# Reading an antibody interface with nuclear transport factor 2

The target is nuclear transport factor 2 from Dictyostelium discoideum: MQSVDPQVVGVGKQFVEHYYGIFDSNRAGLTQIYQQQTTLTWEGKFLSGADAIVKHIVELPFQQTNRKINSIDCQQTYQPGIMITVTGTLIIDGEAKNQLKFVQVFNLASNNGSFLLINDFFRLVLD

The starting antibody Fv is: VH: EVQLVQSGAEVKKPGESLKISCKASGYRFPTYWINWVRQMPGKGLEWMGRIFPGDSDTNYAGKFKDQVTISADKSISTAYLQWSSLKASDTAMYYCARHWDDSSGYFDYWGQGTLVTVSS VL: DIQMTQSPSSLSASVGDRVTITCRASQDIRNYLNWYQQKPGKAPKLLIYWASLYQTGVPSRFSGSGSGTDFTFTISSLQPEDIATYYCQQYKNLPYTFGQGTKVEIK

Co-folded model of the target and the binder:
């Protein structure tokens, strides 16, 4: 294989667009994405299971968020599944000067013809 | 449901100013780039520049930098393309189009176009 | 700037013919290549992105392939409604650039 399968890239980008669409419009709606088996590491804090993860995200000290996506990289994994790395900038509360660079990694596992979010890593990129 | 609706055709004289608009609906306007694309009569497509309405970040193709101003008003989901002084060579069709992220510069929705005619 | 060169500039074919359009980039753009269809008097319409992925609702007779610098767009069986100008566009680097277009006509 000389390059990443375009279908893997397509699925990965669609997942990211869907995820951030929910996150940035109504974070409580992320209960549709996070599973009982999902783990999130958010800035070094480990969280397990949908209830704990969504509670953490809903309680973040932001009223609204928007994102400027810089890059999305996708690869098929041996599980099988898709690993996705996203880089970009969070714009907090509509303020252009309140911008935080971030990286987020999603690990999707293939399950019965669909994909489930299993692992999630979120980091602010500090200088 | 995603729509980009552009302002109507314009007939102008050289030296006049002009501001044309692209009104978005059916999606979260601040989270997608808006691009402007020129098509001169009988010619191909030329990317002019773009704006990210969420933070007003703008990029211009070199030949259009300092020739036009791209702006957006998030409160009414509208992007603008503006000339301070039109030239006859600005006669063209102008399209707006959106894309999501920096690595996904494919324009999935386009406006209907605004014909600008500049002549004496 | 990355220059995009399409070949041919125009072609005429019969209904049912296989049509092939090529696009060459002046430098490696990996898979950052789109194909658009523009019918007379209409805005361009995205058909193919990421060199080979289909936009929603695009008929299966359209396809794209290639990577790096050489790309191909194919209409497997030309239909009357496919009369249009087709453009490739790179998005690896700013400024985004289009090929000069390929006009497709029916004999």
């Amino acid at each position: 294989m000389q390059s990443v399968d375009p279908q893997v890239v397509g699925v990965g980008k669609q997942f990211v667009e869907h995820y951030y669409g929910i996150f940035d419009s109504n974070r409580a709606g992320l209960t549709q994405i996070y599973q009982q088996q999902t783990t999130l590491t958010w800035e070094g804090k480990f969280l397990s299971g949908a209830d704990a993860i969504v509670k953490h995200i809903v309680e973040l000290p932001f009223q609204q968020t928007n994102r400027k996506i810089n890059s999305i990289d996708c690869q098929q994994t041996y599980q099988p599944g898709i690993m996705i790395t996203v880089t970009g900038t969070l714009i907090i509360d509509g303020e252009a000067k309140n911008q935080l660079k971030f990286v987020q990694v999603f690990n999707l596992a293939s399950n019965n013809g669909s994909f489930l979010l299993i692992n999630d890593f979120f980091r602010l990129v500090l200088d | 449901e995603v729509q980009l609706v552009q302002s109507g055709a314009e007939v102008k004289k050289p030296g006049e100013s002009l501001k044309i608009s692209c009104k978005a609906s059916g999606y979260r306007f601040p989270t997608y780039w808006i691009n402007w694309v020129r098509q001169m009569p009988g010619k191909g497509l030329e990317w002019m520049g773009r704006i990210f309405p969420g933070d007003s970040d703008t990029n211009y193709a070199g030949k259009f930098k300092d020739q036009v101003t791209i702006s957006a008003d998030k409160s009414i989901s509208t992007a603008y393309l503006q000339w301070s002084s039109l030239k006859a060579s600005d006669t063209a069709m102008y399209y707006c189009a959106r894309h999501w992220d920096d690595s996904s510069g494919y324009f999935d929705y386009w406006g209907q176009g605004t014909l600008v005619t500049v002549s004496s | 700037d990355i220059q995009m060169t399409q070949s041919p500039s125009s072609l005429s074919a019969s209904v049912g013919d296989r049509v092939t359009i090529t696009c060459r980039a002046s430098q490696d753009i990996r898979n950052y290549l789109n194909w658009y269809q523009q019918k007379p008097g209409k805005a361009p319409k995205l058909l193919i992105y990421w060199a080979s992925l289909y936009q929603t609702g695009v008929p299966s007779r359209f396809s794209g392939s290639g990577s790096g610098t050489d790309f191909t767009f194919t209409i497997s069986s030309l239909q009357p409604e496919d009369i249009a100008t087709y453009y490739c566009q790179q998005y690896k680097n700013l400024p985004y650039t289009f090929g000069q277009g390929t006009k497709v006509e029916i004999k």

The site spans helical residues (P6, Q7, V9, G10, K13, V16, E17, Y20, G21, D24, S25), strand residues (T65 to I72, I91, Q99) and a loop (S3 to D5). Antibody residues are marked VH or VL and numbered sequentially along each chain; unmarked residues are the target's. Every structure and binding outcome here is computed, not measured.

Each trial is compared with the template, the best design so far.

## Trial 1

The starting design has no reliable pose, so its contacts are unknown. Is predicted binding preserved in the VH P30T/VH D102E/VL L53Y variant?

Preserved and greatly improved; this becomes the template. VH T30 makes a backbone hydrogen bond to N66, VH E102 pairs its backbone with those of I69 and N70 while resting against N70, and VL Y53 touches S3. Anchoring at separate points may settle the pose, but no single edit can take the credit.

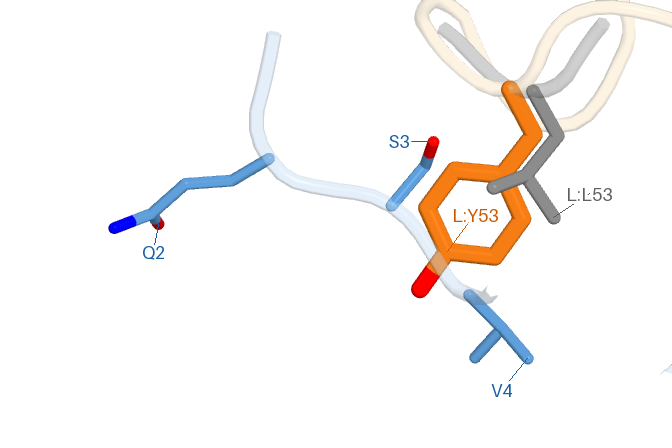
VL L53Y near Q2, S3 and V4, with the old binder overlaid on the new pose, the old side chain gray, the new orange and target residues blue. Dashes in these pictures mark polar contacts in a single prediction; only those that persist from model to model count as bonds in the text.

## Trial 2

VH T30 makes a backbone hydrogen bond to N66. Does VH T30N gain or lose affinity?

Neither; predicted affinity is about conserved, and the template stays. Asparagine keeps the bond, plausibly because a backbone interaction depends little on the side chain. Added contacts elsewhere, including VH R28 with E17 and Y20, bring no evident benefit.

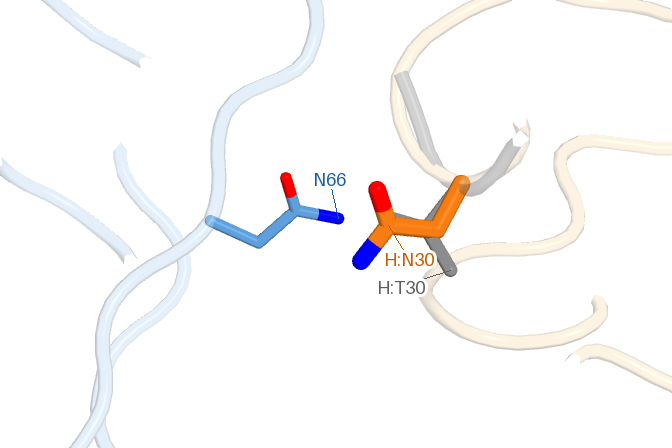
VH T30N beside N66.

## Trial 3

VL Y53 rests against S3. True or false: with VL Y53F, the antibody no longer binds as well as the template?

True; it is predicted to bind far less well, and the edit is dropped. The complex no longer has a dependable pose. Only a hydroxyl is removed, suggesting that it matters, but the contact with S3 does not explain so large a loss.

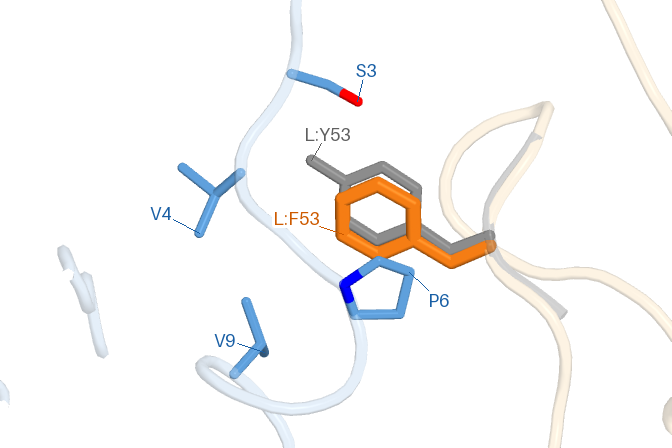
VL Y53F near S3, V4, P6 and V9, with the old binder overlaid on the new pose.

## Trial 4

VH T31 only grazes N66. What is your verdict on VH T31H: tighter, looser or the same binding?

About the same in the prediction, so the template stands. Histidine lies against Y20 and D24 and hydrogen-bonds to D24 and N66. Meanwhile, VH R28 loses its packing with G21, and VH E102 its packing with N70, which may offset the gains.

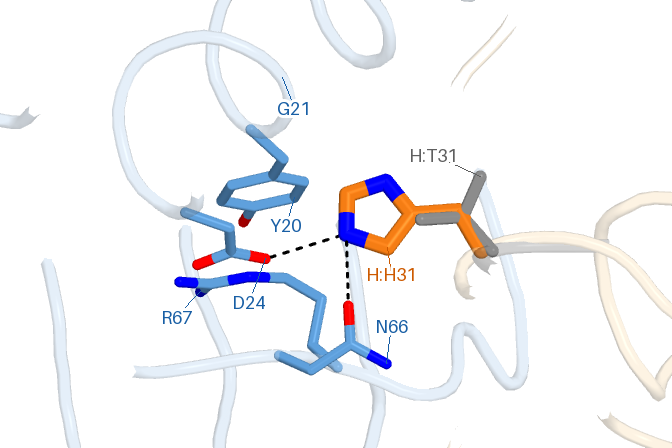
VH T31H among Y20, G21, D24, N66 and R67.

## Trial 5

VH T31S removes a methyl group from the same threonine at the edge of N66. What does it do to binding?

It strengthens predicted binding and joins the template. Serine hydrogen-bonds to N66, as VH R28 now does. Histidine also bonded to N66 without benefit, so serine's advantage may lie in making the bond with little bulk.

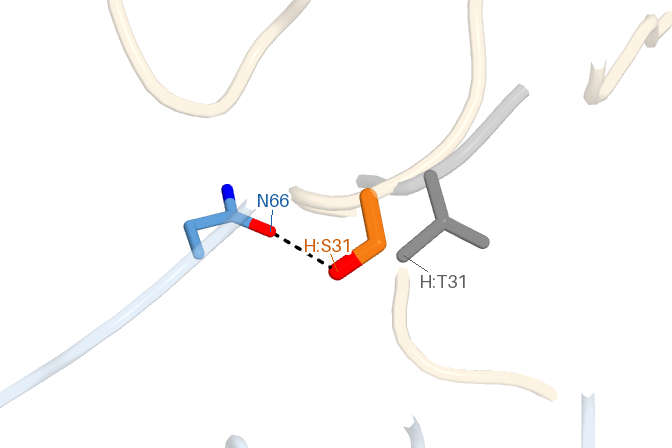
VH T31S beside N66.

## Trial 6

VH S104 hydrogen-bonds to K13. Is VH S104W a help, a hindrance or neither for binding?

Neither, really, as modelled, and the template is unchanged. Tryptophan leans on V9 and bonds to the I72 backbone, while VH Y106 takes over the bond to K13. Lost packing, of VH Y32 with E17 and VL Y54 with P6, may be the price of fitting so large a ring.

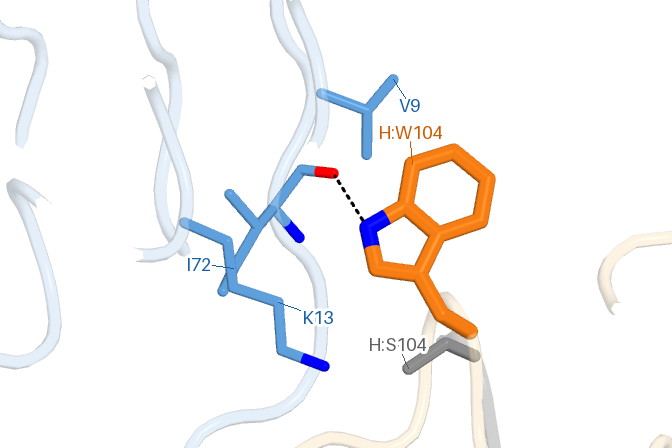
VH S104W with V9, K13 and I72.

## Trial 7

VH G54 hardly reaches N66. Is binding preserved in the VH G54Q variant?

No, predicted binding is reduced, and glycine stays. Glutamine touches N66 and I91 and hydrogen-bonds to N66 and the G94 backbone. However, VH R28 loses its bond to N66, and VH T30 trades its backbone bond there for another hydrogen bond. The added side chain probably disturbs a favorable arrangement around N66.

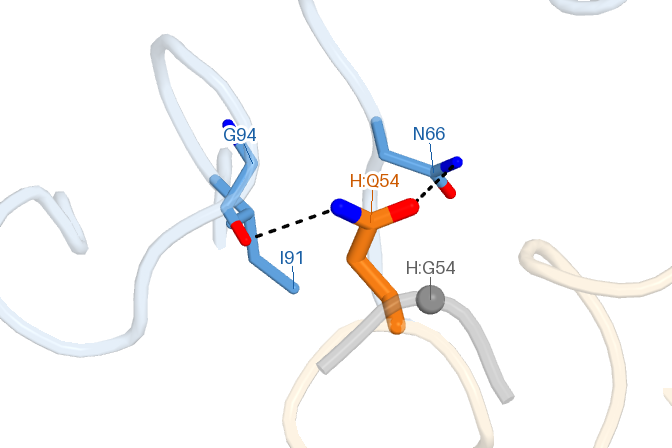
VH G54Q with N66, I91 and G94.

## Trial 8

The template still has VH S104, bonded to K13. Does VH S104F gain or lose affinity?

It gains slightly in predicted affinity and is carried forward. Phenylalanine lies against V9 and K13, while VH Y106 both touches and hydrogen-bonds to K13; VL Y53 leaves S3. The ring likely suits the nonpolar surface of valine and the lysine stem, and may fit more easily than tryptophan.

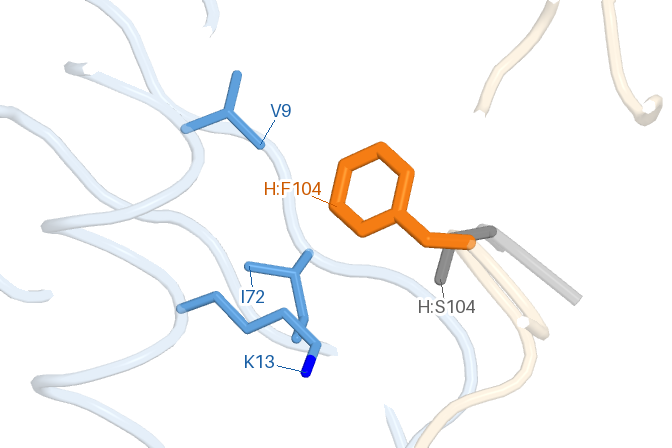
VH S104F with V9, K13 and I72.

## Trial 9

VH Y32 rests on E17 and hydrogen-bonds to it. True or false: VH Y32H binds less well than the template?

True; computed binding is weaker, so tyrosine stays. Histidine scarcely reaches E17, and the salt bridge from VH R98 to E17 also disappears. The shorter side chain seems to leave this glutamate poorly held, and new contacts elsewhere with R67 and N70 do not compensate.

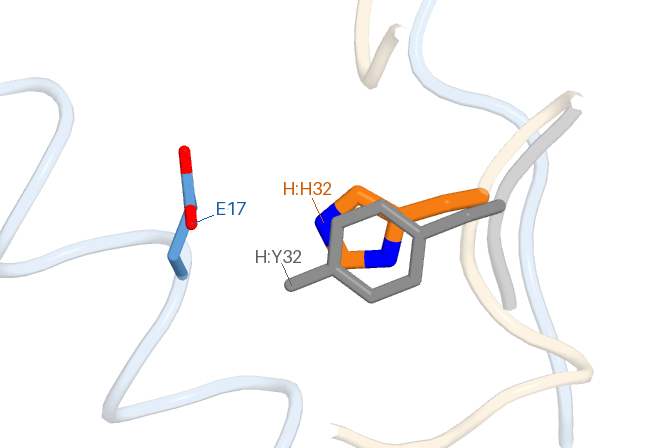
VH Y32H beside E17.

## Trial 10

VH R28 touches D24 and hydrogen-bonds to N66 and the backbones of D24 and T65. Is binding tighter, looser or the same with VH R28H?

Looser, by prediction, and arginine stays. Histidine sits against G21 and S25, bonding to S25 and the G21 backbone. It engages only the helix, so the loss may reflect a side chain too short to reach the strand as well.

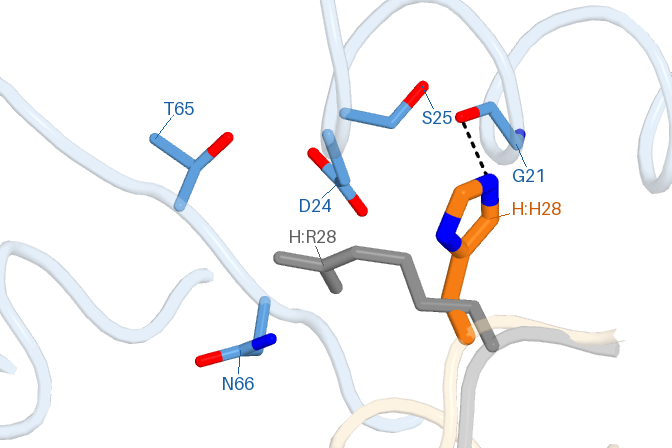
VH R28H among G21, D24, S25, T65 and N66.

## Trial 11

VH W100 nestles between helix and strand, against K13, V16, E17, I69 and I72. What does VH W100Y do to binding?

It strengthens modelled binding and enters the template. Tyrosine keeps all those partners except V16, and VH E102 regains a backbone bond with N70. Perhaps the smaller ring lets the loop sit better along the strand, outweighing lost contacts of VH T30 with N66 and VH F52 with I91.

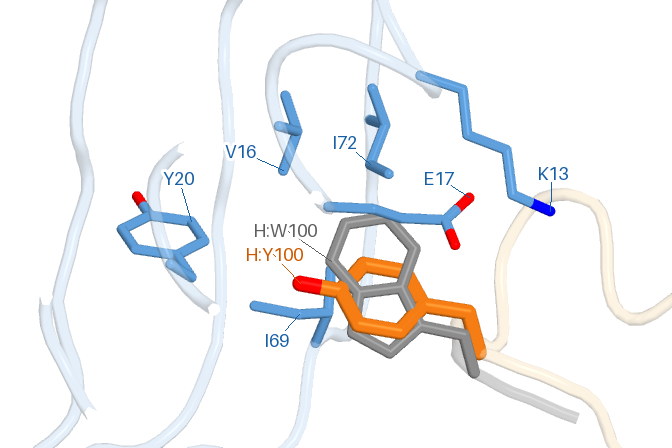
VH W100Y among K13, V16, E17, Y20, I69 and I72.

## Trial 12

VH G54 grazes N66, VH E102 pairs with the I69 and N70 backbones and rests on N70, and VL Y53 now covers P6 and V9. Would you call VH G54T/VH E102S/VL Y53K a help, a hindrance or neither?

A large hindrance to predicted binding; the template stays. VH T54 touches N66 and I91, VH S102 keeps only the I69 bond, and VL K53 touches P6 and bonds to the V4 backbone but leaves V9. VH S31 also loses its bond to N66, and VH W33 its contact with K68. Several regions appear disturbed, so the blame cannot be assigned to one edit.

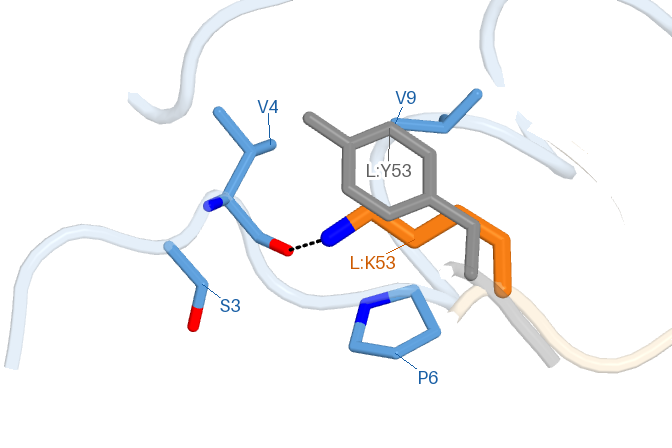
VL Y53K near S3, V4, P6 and V9.

## Trial 13

VL Y53M alone replaces the ring lying over P6 and V9. Is binding preserved?

No, it is expected to fall, and tyrosine is retained. Methionine keeps V9 but loses P6, and VH D55 parts from I91. A flexible chain may cover this patch less well, though phenylalanine's result shows that a ring alone is insufficient.

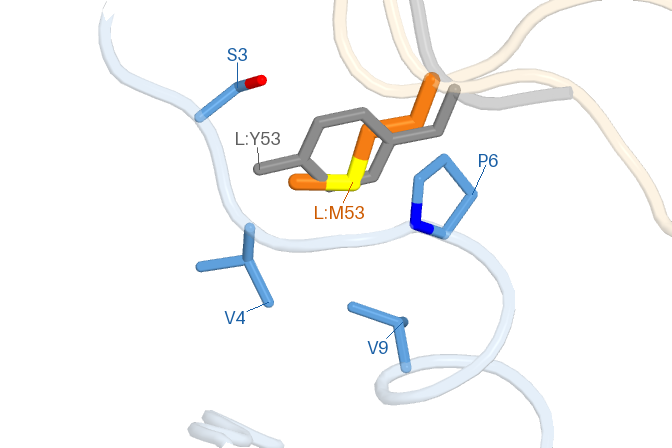
VL Y53M near S3, V4, P6 and V9.

## Trial 14

VH R28 now touches D24 and bonds to its backbone and to S25. VH T30 has its backbone bond to N66, while VH S103 touches S71 and bonds to the N70 and I72 backbones. Does VH R28Y/T30L/S103H gain or lose affinity?

Neither; computed affinity is about level, and the template stands. VH Y28 bonds to the D24 and T65 backbones and touches D24, S25 and N66. VH L30 rests on N66, and VH H103 keeps serine's contacts. The gains may balance lost bonds from VH S31 to N66 and VH E102 to N70, but individual effects cannot be separated.

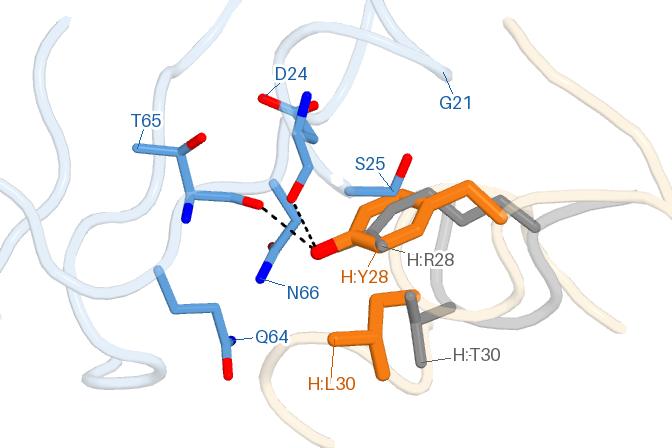
VH R28Y/T30L among G21, D24, S25, Q64, T65 and N66.

## What this target wants from a binder

The best design comes from trial 11 and carries VH P30T/T31S/W100Y/D102E/S104F with VL L53Y. It has a confidently modelled interface and is predicted to bind far better than the start.

Its sequence is: VH: EVQLVQSGAEVKKPGESLKISCKASGYRFTSYWINWVRQMPGKGLEWMGRIFPGDSDTNYAGKFKDQVTISADKSISTAYLQWSSLKASDTAMYYCARHYDESFGYFDYWGQGTLVTVSS VL: DIQMTQSPSSLSASVGDRVTITCRASQDIRNYLNWYQQKPGKAPKLLIYWASYYQTGVPSRFSGSGSGTDFTFTISSLQPEDIATYYCQQYKNLPYTFGQGTKVEIK

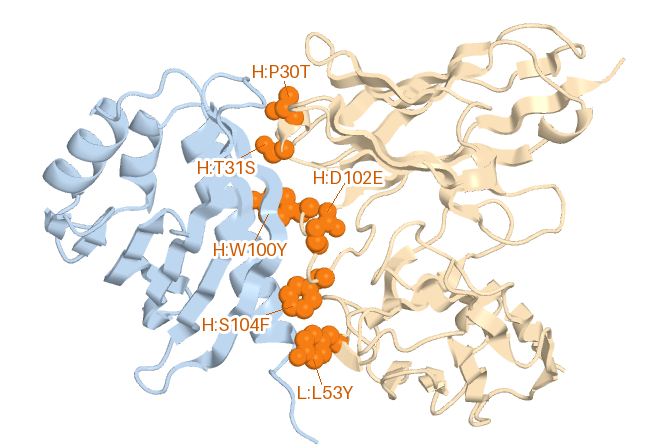
The whole final complex, with the target pale blue, the binder pale orange and side chains that differ from the start as orange spheres.

The predictions favor a VH CDR3 that grips helix and strand together. That means tyrosine at VH 100 between them, backbone pairing from VH 102 and 103 to I69 and N70, and, by a slight margin, phenylalanine at VH 104 against V9. Nearby, P6 and V9 are best served by tyrosine at VL 53.

The target's charges have matching partners: K13 meets VH D101 and VH Y106, E17 meets VH Y32 and VH R98, and K68 meets VH D55 and VH D57. Of these, only VH Y32 is tested by an edit. Around N66, the models favor serine at VH 31, glycine at VH 54 and a long side chain such as arginine at VH 28, while VH 30 accepts threonine or asparagine.

The predictions argue against histidine at VH 28 or 32, glutamine at VH 54, and phenylalanine or methionine at VL 53. They also caution against adding contacts at the expense of those a neighbor already makes.